The target is the eukaryotic small ribosomal subunit protein uS9.

Target sequence: MTSTVQSVQTFGRKKTATAVAHCKKGQGLIKVNGRPLEFLEPQILRIKLQEPLLLVGKERFQDVDIRIRVSGGGHVAQIYAVRQALAKALVAYYHKYVDEQSKRELKNIFAAYDKSLLVADPRRRESKKFGGPGARARYQKSYR

Starting binder: GAREVRRAIRNVITVAIQLNNIFKLAEEDEEDDEEMYRNPAREFTEELIEDIEDLIDAIRRFLQ

Predicted structure:
């Protein structure tokens, strides 16, 4: 018996920094390590973190609450991990609970702007996608 | 070659640290939301396995 609440879990990473996101049906609340997204310091990195919101519009986030935890790496790496977890969470939520067309639209917008929003290390993972023996997950790993 | 092996070693180390961070976050989570960490832990574990397999292959190629 699992939760009856519509929810998804995603992750983001940059170098050793690791972010985990829990996205559930909600009221548009987004928190990172217990703090609202809007109050993250320093201000120059705040805009980088808000890119998913600015790219697809804040209204796309109005029906979800997203709780993000991040650890490891340096300050900049953590920001990139968080922004990745956030973008993936919205795409995953729409994939599971909304519709495929809306999900594809979001995914396309994010990928066109910055591929790293959806893939942690596309160059490294791209090479493993076509690797020889030992590349068990070469199918479709690029979309996680 | 040796460069290939060292790269594979670094990939394993990086994913292992990332996986450790996931379990650290789960251990420290005061909201008792284990579901939040279960899928990331599974995904990173699968990636660790893949990276280890790649490392084994790289070592075998070097030792030929």
């Amino acid at each position: 018996m699992t939760s009856t609440v519509q929810s998804v879990q995603t992750f983001g990473r940059k170098k050793t920094a690791t972010a985990v996101a829990h996205c559930k049906k909600g009221q548009g609340l987004i928190k990172v390590n217990g703090r609202p997204l809007e109050f993250l310091e320093p201000q120059i990195l705040r805009i980088k973190l808000q890119e998913p919101l600015l790219l697809v519009g804040k209204e796309r986030f109005q029906d979800v609450d997203i709780r993000i935890r991040v650890s490891g790496g340096g300050h900049v790496a953590q920001i990139y991990a968080v922004r990745q977890a956030l973008a993936k969470a919205l795409v995953a939520y729409y994939h599971k609970y909304v519709d495929e067309q809306s999900k594809r639209e979001l995914k396309n917008i994010f990928a066109a702007y910055d591929k790293s929003l959806l893939v942690a290390d596309p160059r490294r993972r791209e090479s493993k996608k076509f690797g020889g023996p030992g590349a068990r997950a070469r199918y479709q790993k690029s979309y996680r | 070659g040796a460069r290939e092996v060292r790269r594979a070693i670094r990939n394993v180390i990086t994913v292992a640290i990332q996986l450790n961070n996931i379990f650290k976050l789960a251990e420290e989570d005061e909201e008792d939301d284990e579901e939040m960490y279960r899928n990331p832990a599974r995904e990173f574990t699968e990636e660790l396995i893949e990276d280890i397999e790649d490392l084994i292959d790289a070592i075998r190629r070097f030792l030929q």

All structures and effects on binding here are computed, so they are plausible estimates rather than measurements.

What do N21F and E31D do to the starting binder?

Predicted affinity falls. In helix 1, the binder's Asn21 hydrogen-bonds to the backbone of target Thr16, while its loop residue Glu31 forms a salt bridge with target Arg67. A phenyl ring cannot make that hydrogen bond, and the shorter aspartate may reach less well, but the variant cannot be placed reliably.

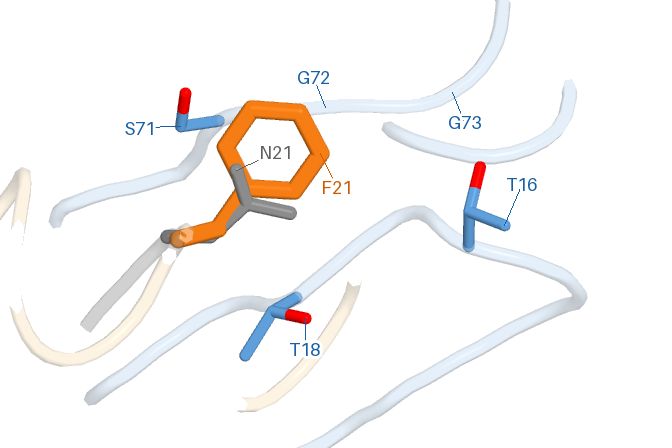
N21F is shown near target Thr16 and Ser71, with the old side chain gray, the new one orange and target residues blue. Here and below, any dashes link polar atoms that lie close in one sampled model; the description keeps to bonds found in a majority of the models.

How about I22R in helix 1, with E47L and D51E in helix 2?

This step is computed to be strongly unfavorable. In the baseline, Ile22 rests on target Thr18, Glu47 pairs with target Arg13 and Arg125, and Asp51 with target Lys128. The new contacts are uncertain, but adding an arginine while removing an acid plausibly suits this basic surface poorly.

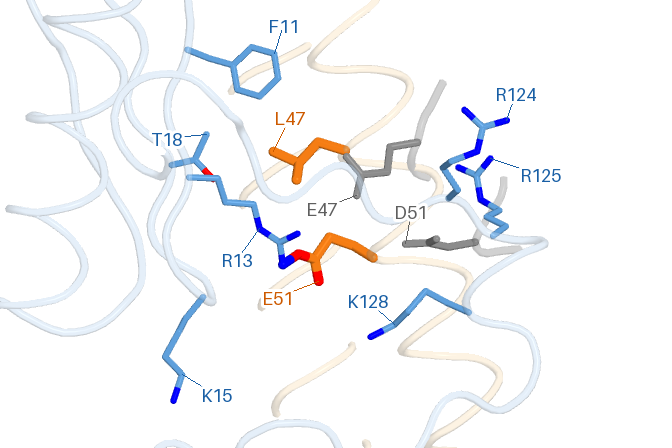
E47L and D51E appear with target Arg13, Arg125 and Lys128.

What follows from E30D, E31D and F44K?

Predicted affinity falls sharply, and no dependable pose emerges. Binder Glu30 has no regular partner, but Phe44 in helix 2 lies against target Phe11, Arg13 and Thr18. Lysine would bring positive charge beside that arginine, although shortening binder Glu31 may also contribute.

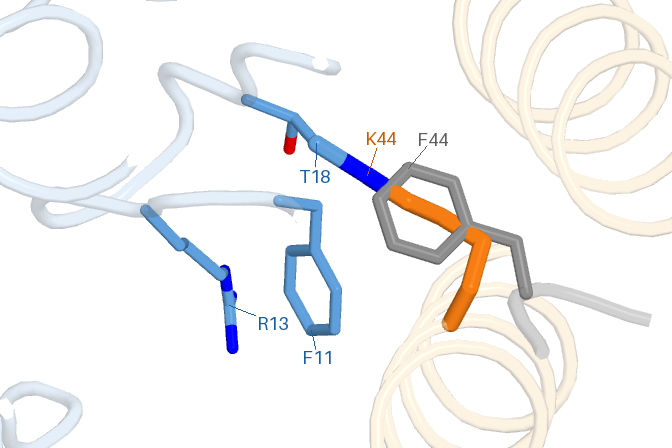
F44K is drawn with target Phe11, Arg13 and Thr18.

And if F44K comes with D57E?

The pair is computed to be unfavorable, again without a clear pose. Binder Asp57 only grazes target Pro133 and Gly134, so replacing the well-packed phenylalanine is the likelier cause.

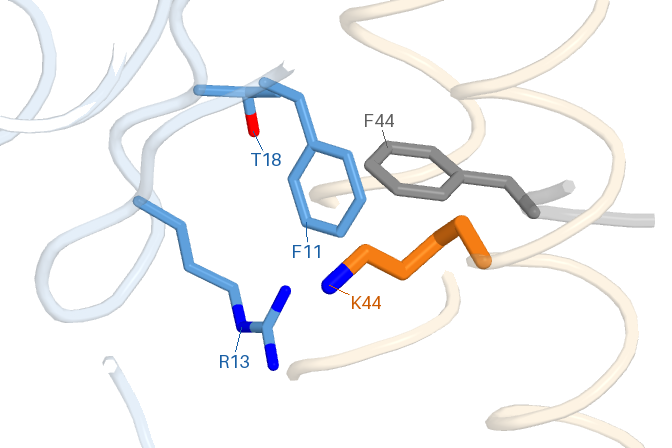
Target Phe11, Arg13 and Thr18 are shown around F44K.

What happens with N11V and E31R?

Predicted affinity falls steeply. Valine cannot keep the hydrogen bond from binder Asn11 to target Arg124, and the charge reversal would set an arginine against target Arg67. Either could matter, though the variant's placement is unresolved.

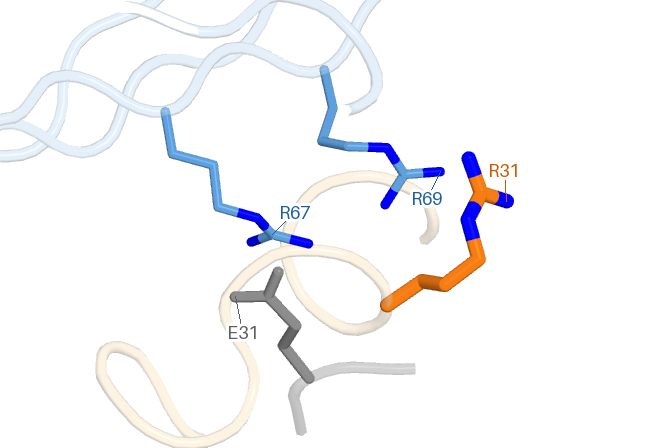
E31R, laid onto the earlier design's pose, appears with target Arg67 and Arg69.

How do D29Q and E43W fare?

They are computed to be unfavorable. The binder's loop residue Asp29 bridges target Arg67 and Arg69, and its Glu43 leans on target Phe11. Neutral glutamine would forfeit those salt bridges and tryptophan might crowd the ring, but no trustworthy structure confirms this.

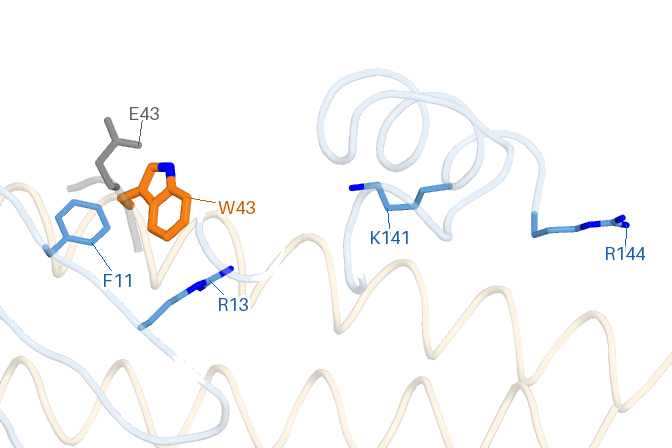
E43W is shown with target Phe11 and Arg13.

What is the effect of L25Q with D33E?

Predicted affinity falls a long way, leaving the pose in doubt. Binder Asp33 is peripheral, whereas Leu25 in helix 1 nestles against target Arg69, Val70 and Ser71. Polar glutamine probably covers this stretch of strand less well.

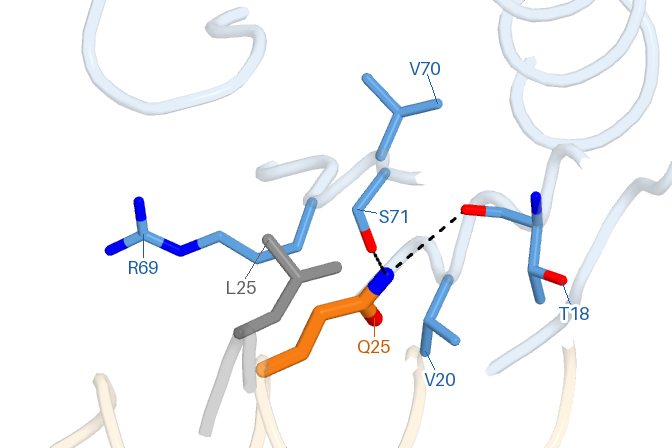
L25Q appears beside target Arg69, Val70 and Ser71.

What about N39R and F44M, both in helix 2?

Predicted affinity rises sharply, and this becomes the baseline. Binder Arg39, like the asparagine before it, just brushes target Gln9, and Met44 retains only target Phe11 of the phenylalanine's partners. Elsewhere, the binder's Gln18 backbone and Asn21 gain hydrogen bonds to target Thr18, while its Leu25 loses a backbone hydrogen bond to target Arg69 and its Asp51 loses the bridge to target Lys128. Flexible methionine may let helix 1 settle against the target, but the two mutations cannot be credited separately.

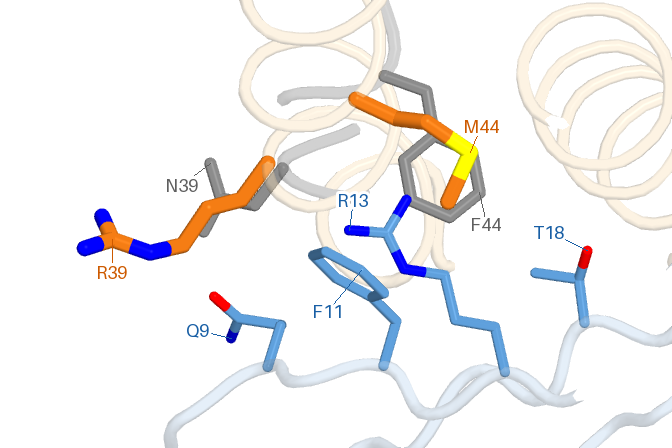
F44M and N39R are drawn with target Gln9, Phe11, Arg13 and Thr18.

Where do R39W, P40D and D54E lead?

The combination is computed to be very unfavorable, with no reliable pose. Binder Asp54 lacks a lasting contact, but Pro40 sits on target Phe11. Putting a charge against that ring may be costly, as may losing binder Arg39.

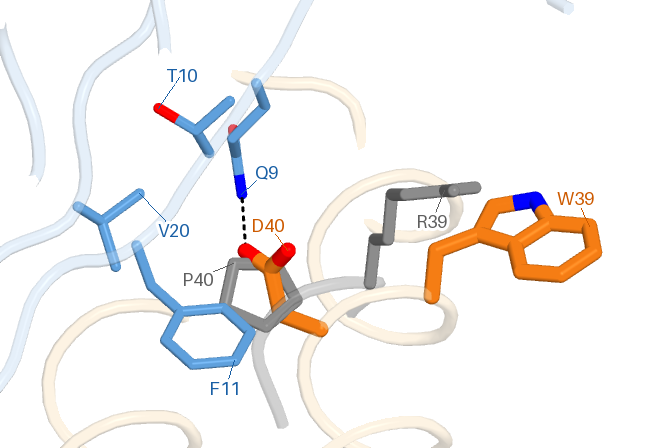
P40D and R39W appear with target Gln9, Phe11 and Val20.

How does the baseline respond to L25E and E47Y?

Its predicted affinity falls heavily. The binder's Leu25 packing site receives a charge, and tyrosine cannot keep the salt bridges Glu47 now makes with target Arg13 and Arg124. The resulting arrangement is unclear, but the outcome fits a preference for a nonpolar residue at binder position 25.

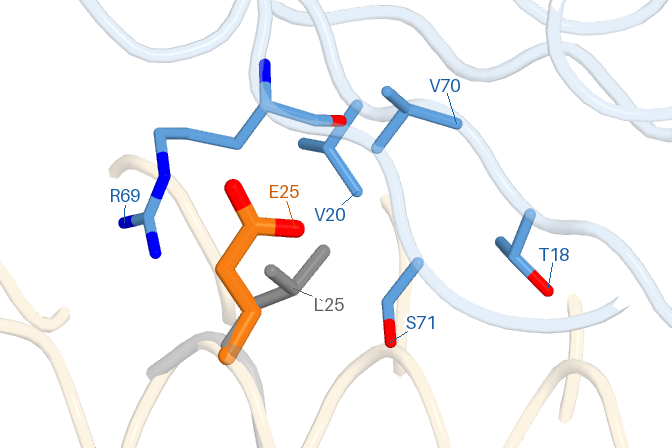
L25E, overlaid on the earlier design's pose, is shown with target Arg69, Val70 and Ser71.

What comes of N21K and D29S?

They are computed to be highly unfavorable. Binder Lys21 lies against target Thr18, Ser71 and Gly72 but makes none of asparagine's hydrogen bonds. The binder's Ser29 lets go of target Arg67 and Arg69, and its Glu31 also parts from Arg67. Binder Asp33 picks up that arginine, apparently without making up the loss.

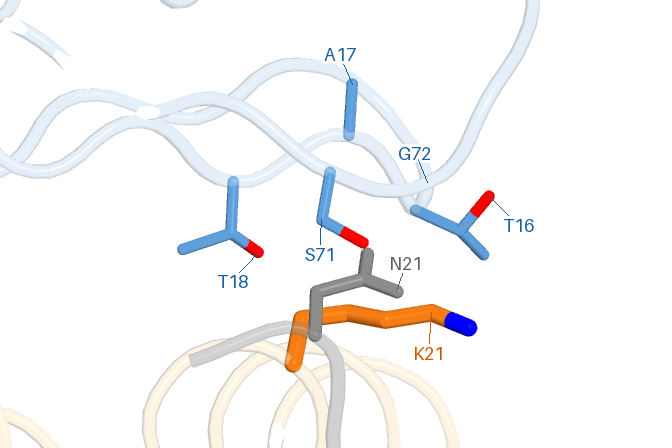
N21K is drawn among target Thr16, Thr18, Ser71 and Gly72.

What do T14I, K24I and E47G do together?

Predicted affinity holds about level, and the baseline stays. Both new isoleucines remain at the fringe of the interface. Glycine drops the salt bridges to target Arg13 and Arg124, while binder Glu28 gains one with target Arg69. Either binder Glu47 is dispensable or its loss is offset.

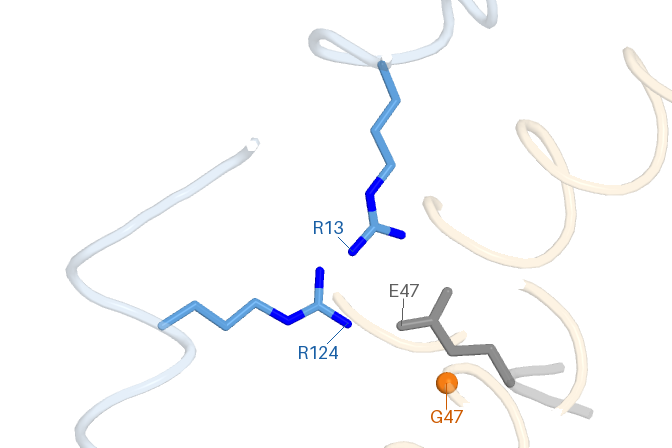
E47G appears with target Arg13 and Arg124.

How do R39N, R42K and M44K turn out?

Predicted affinity falls greatly, even though binder Asn39 hydrogen-bonds to target Gln9. The binder's position 42 stays unengaged, and its Lys44 still touches target Phe11 but sits close to positively charged Arg13, suggesting repulsion. The hydrogen bonds to target Thr18 and the bridge from binder Glu47 to target Arg124 also disappear.

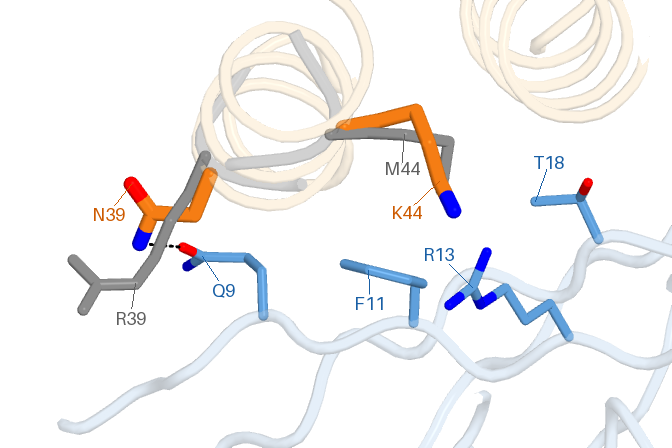
M44K and R39N are shown with target Gln9, Phe11 and Arg13.

What if R39N is paired with L48Y?

This step is computed to be strongly unfavorable. In the baseline, Arg39 hardly reaches the target and Leu48 has no consistent partner there. With the variant's pose undetermined, the contacts do not explain the result.

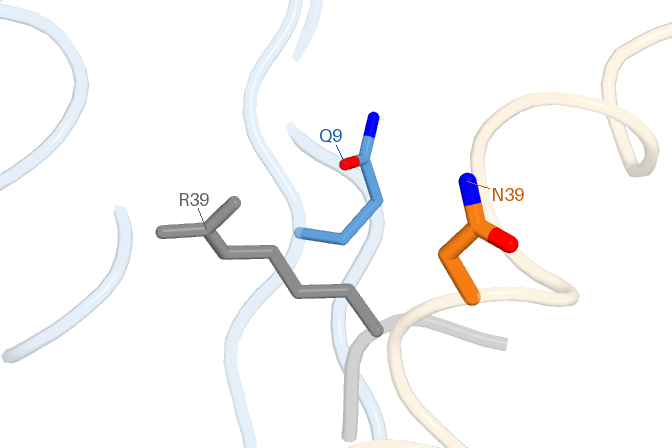
R39N, placed on the earlier design's pose, appears near target Gln9.

And V15S combined with R39N and M44F?

Predicted affinity falls steeply. Binder Phe44 again covers target Phe11, Arg13 and Thr18, and the hydrogen bonds from binder Gln18 and Asn21 to target Thr18 vanish. That mirrors the earlier gain, though binder Ser15, in faint contact with target Arg123, could share responsibility.

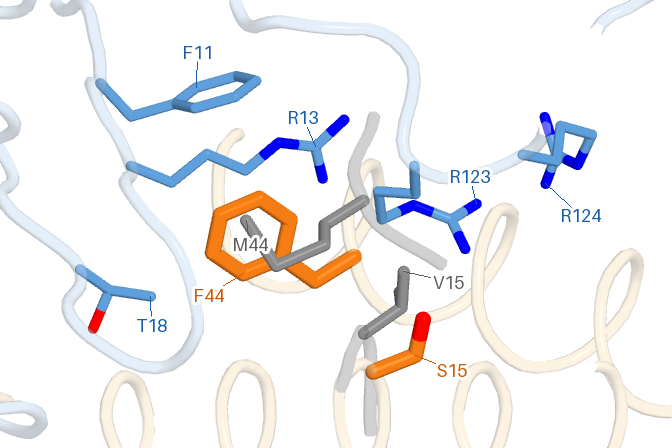
M44F and V15S are drawn with target Phe11, Arg13, Thr18 and Arg123.

What results from V15T, E47D and R61V?

They are computed to be favorable and join the baseline. Binder Asp47 keeps the salt bridge to target Arg13 but releases Arg124, and binder Met44 now also rests on Arg13. The binder's position 15 stays marginal and 61 remains unengaged. The shorter acid may leave room for methionine, though no mutation is isolated here.

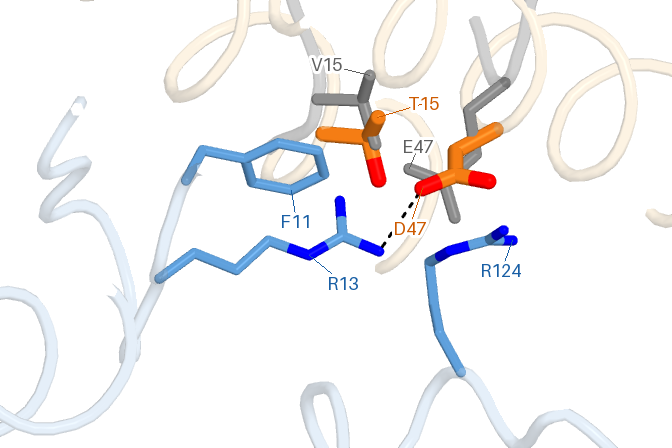
E47D and V15T appear with target Phe11, Arg13 and Arg124.

Which design comes out best overall?

It carries V15T, N39R, F44M, E47D and R61V, with a confidently modelled interface and predicted affinity far above the start.

Final binder: GAREVRRAIRNVITTAIQLNNIFKLAEEDEEDDEEMYRRPAREMTEDLIEDIEDLIDAIRVFLQ

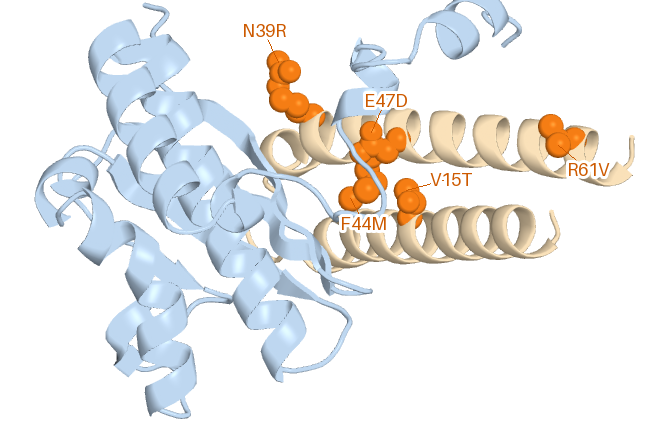
The whole final complex shows the target in pale blue, the binder in pale orange and side chains that differ from the start as orange spheres.

What does this target want from a binder?

The predictions favor acids facing its arginines: binder Asp29 and Glu31 at target Arg67, Asp29 also at Arg69, and the apparently less essential Asp47 at Arg13. They favor nonpolar packing from binder Leu25 along target Arg69 to Ser71, and from binder Pro40 and Met44 on target Phe11. The binder's Gln18 and Asn21 supply hydrogen bonds around target Thr16 and Thr18. Binder Arg39 seems worth keeping despite its faint contact, since every step replacing it lowers predicted affinity.

Because the mutations come in groups, each preference is an inference. On the binder, the predictions argue against lysine at 44, polar residues at 25, large replacements for Asn21, and removing the negative charge at 29 or 31.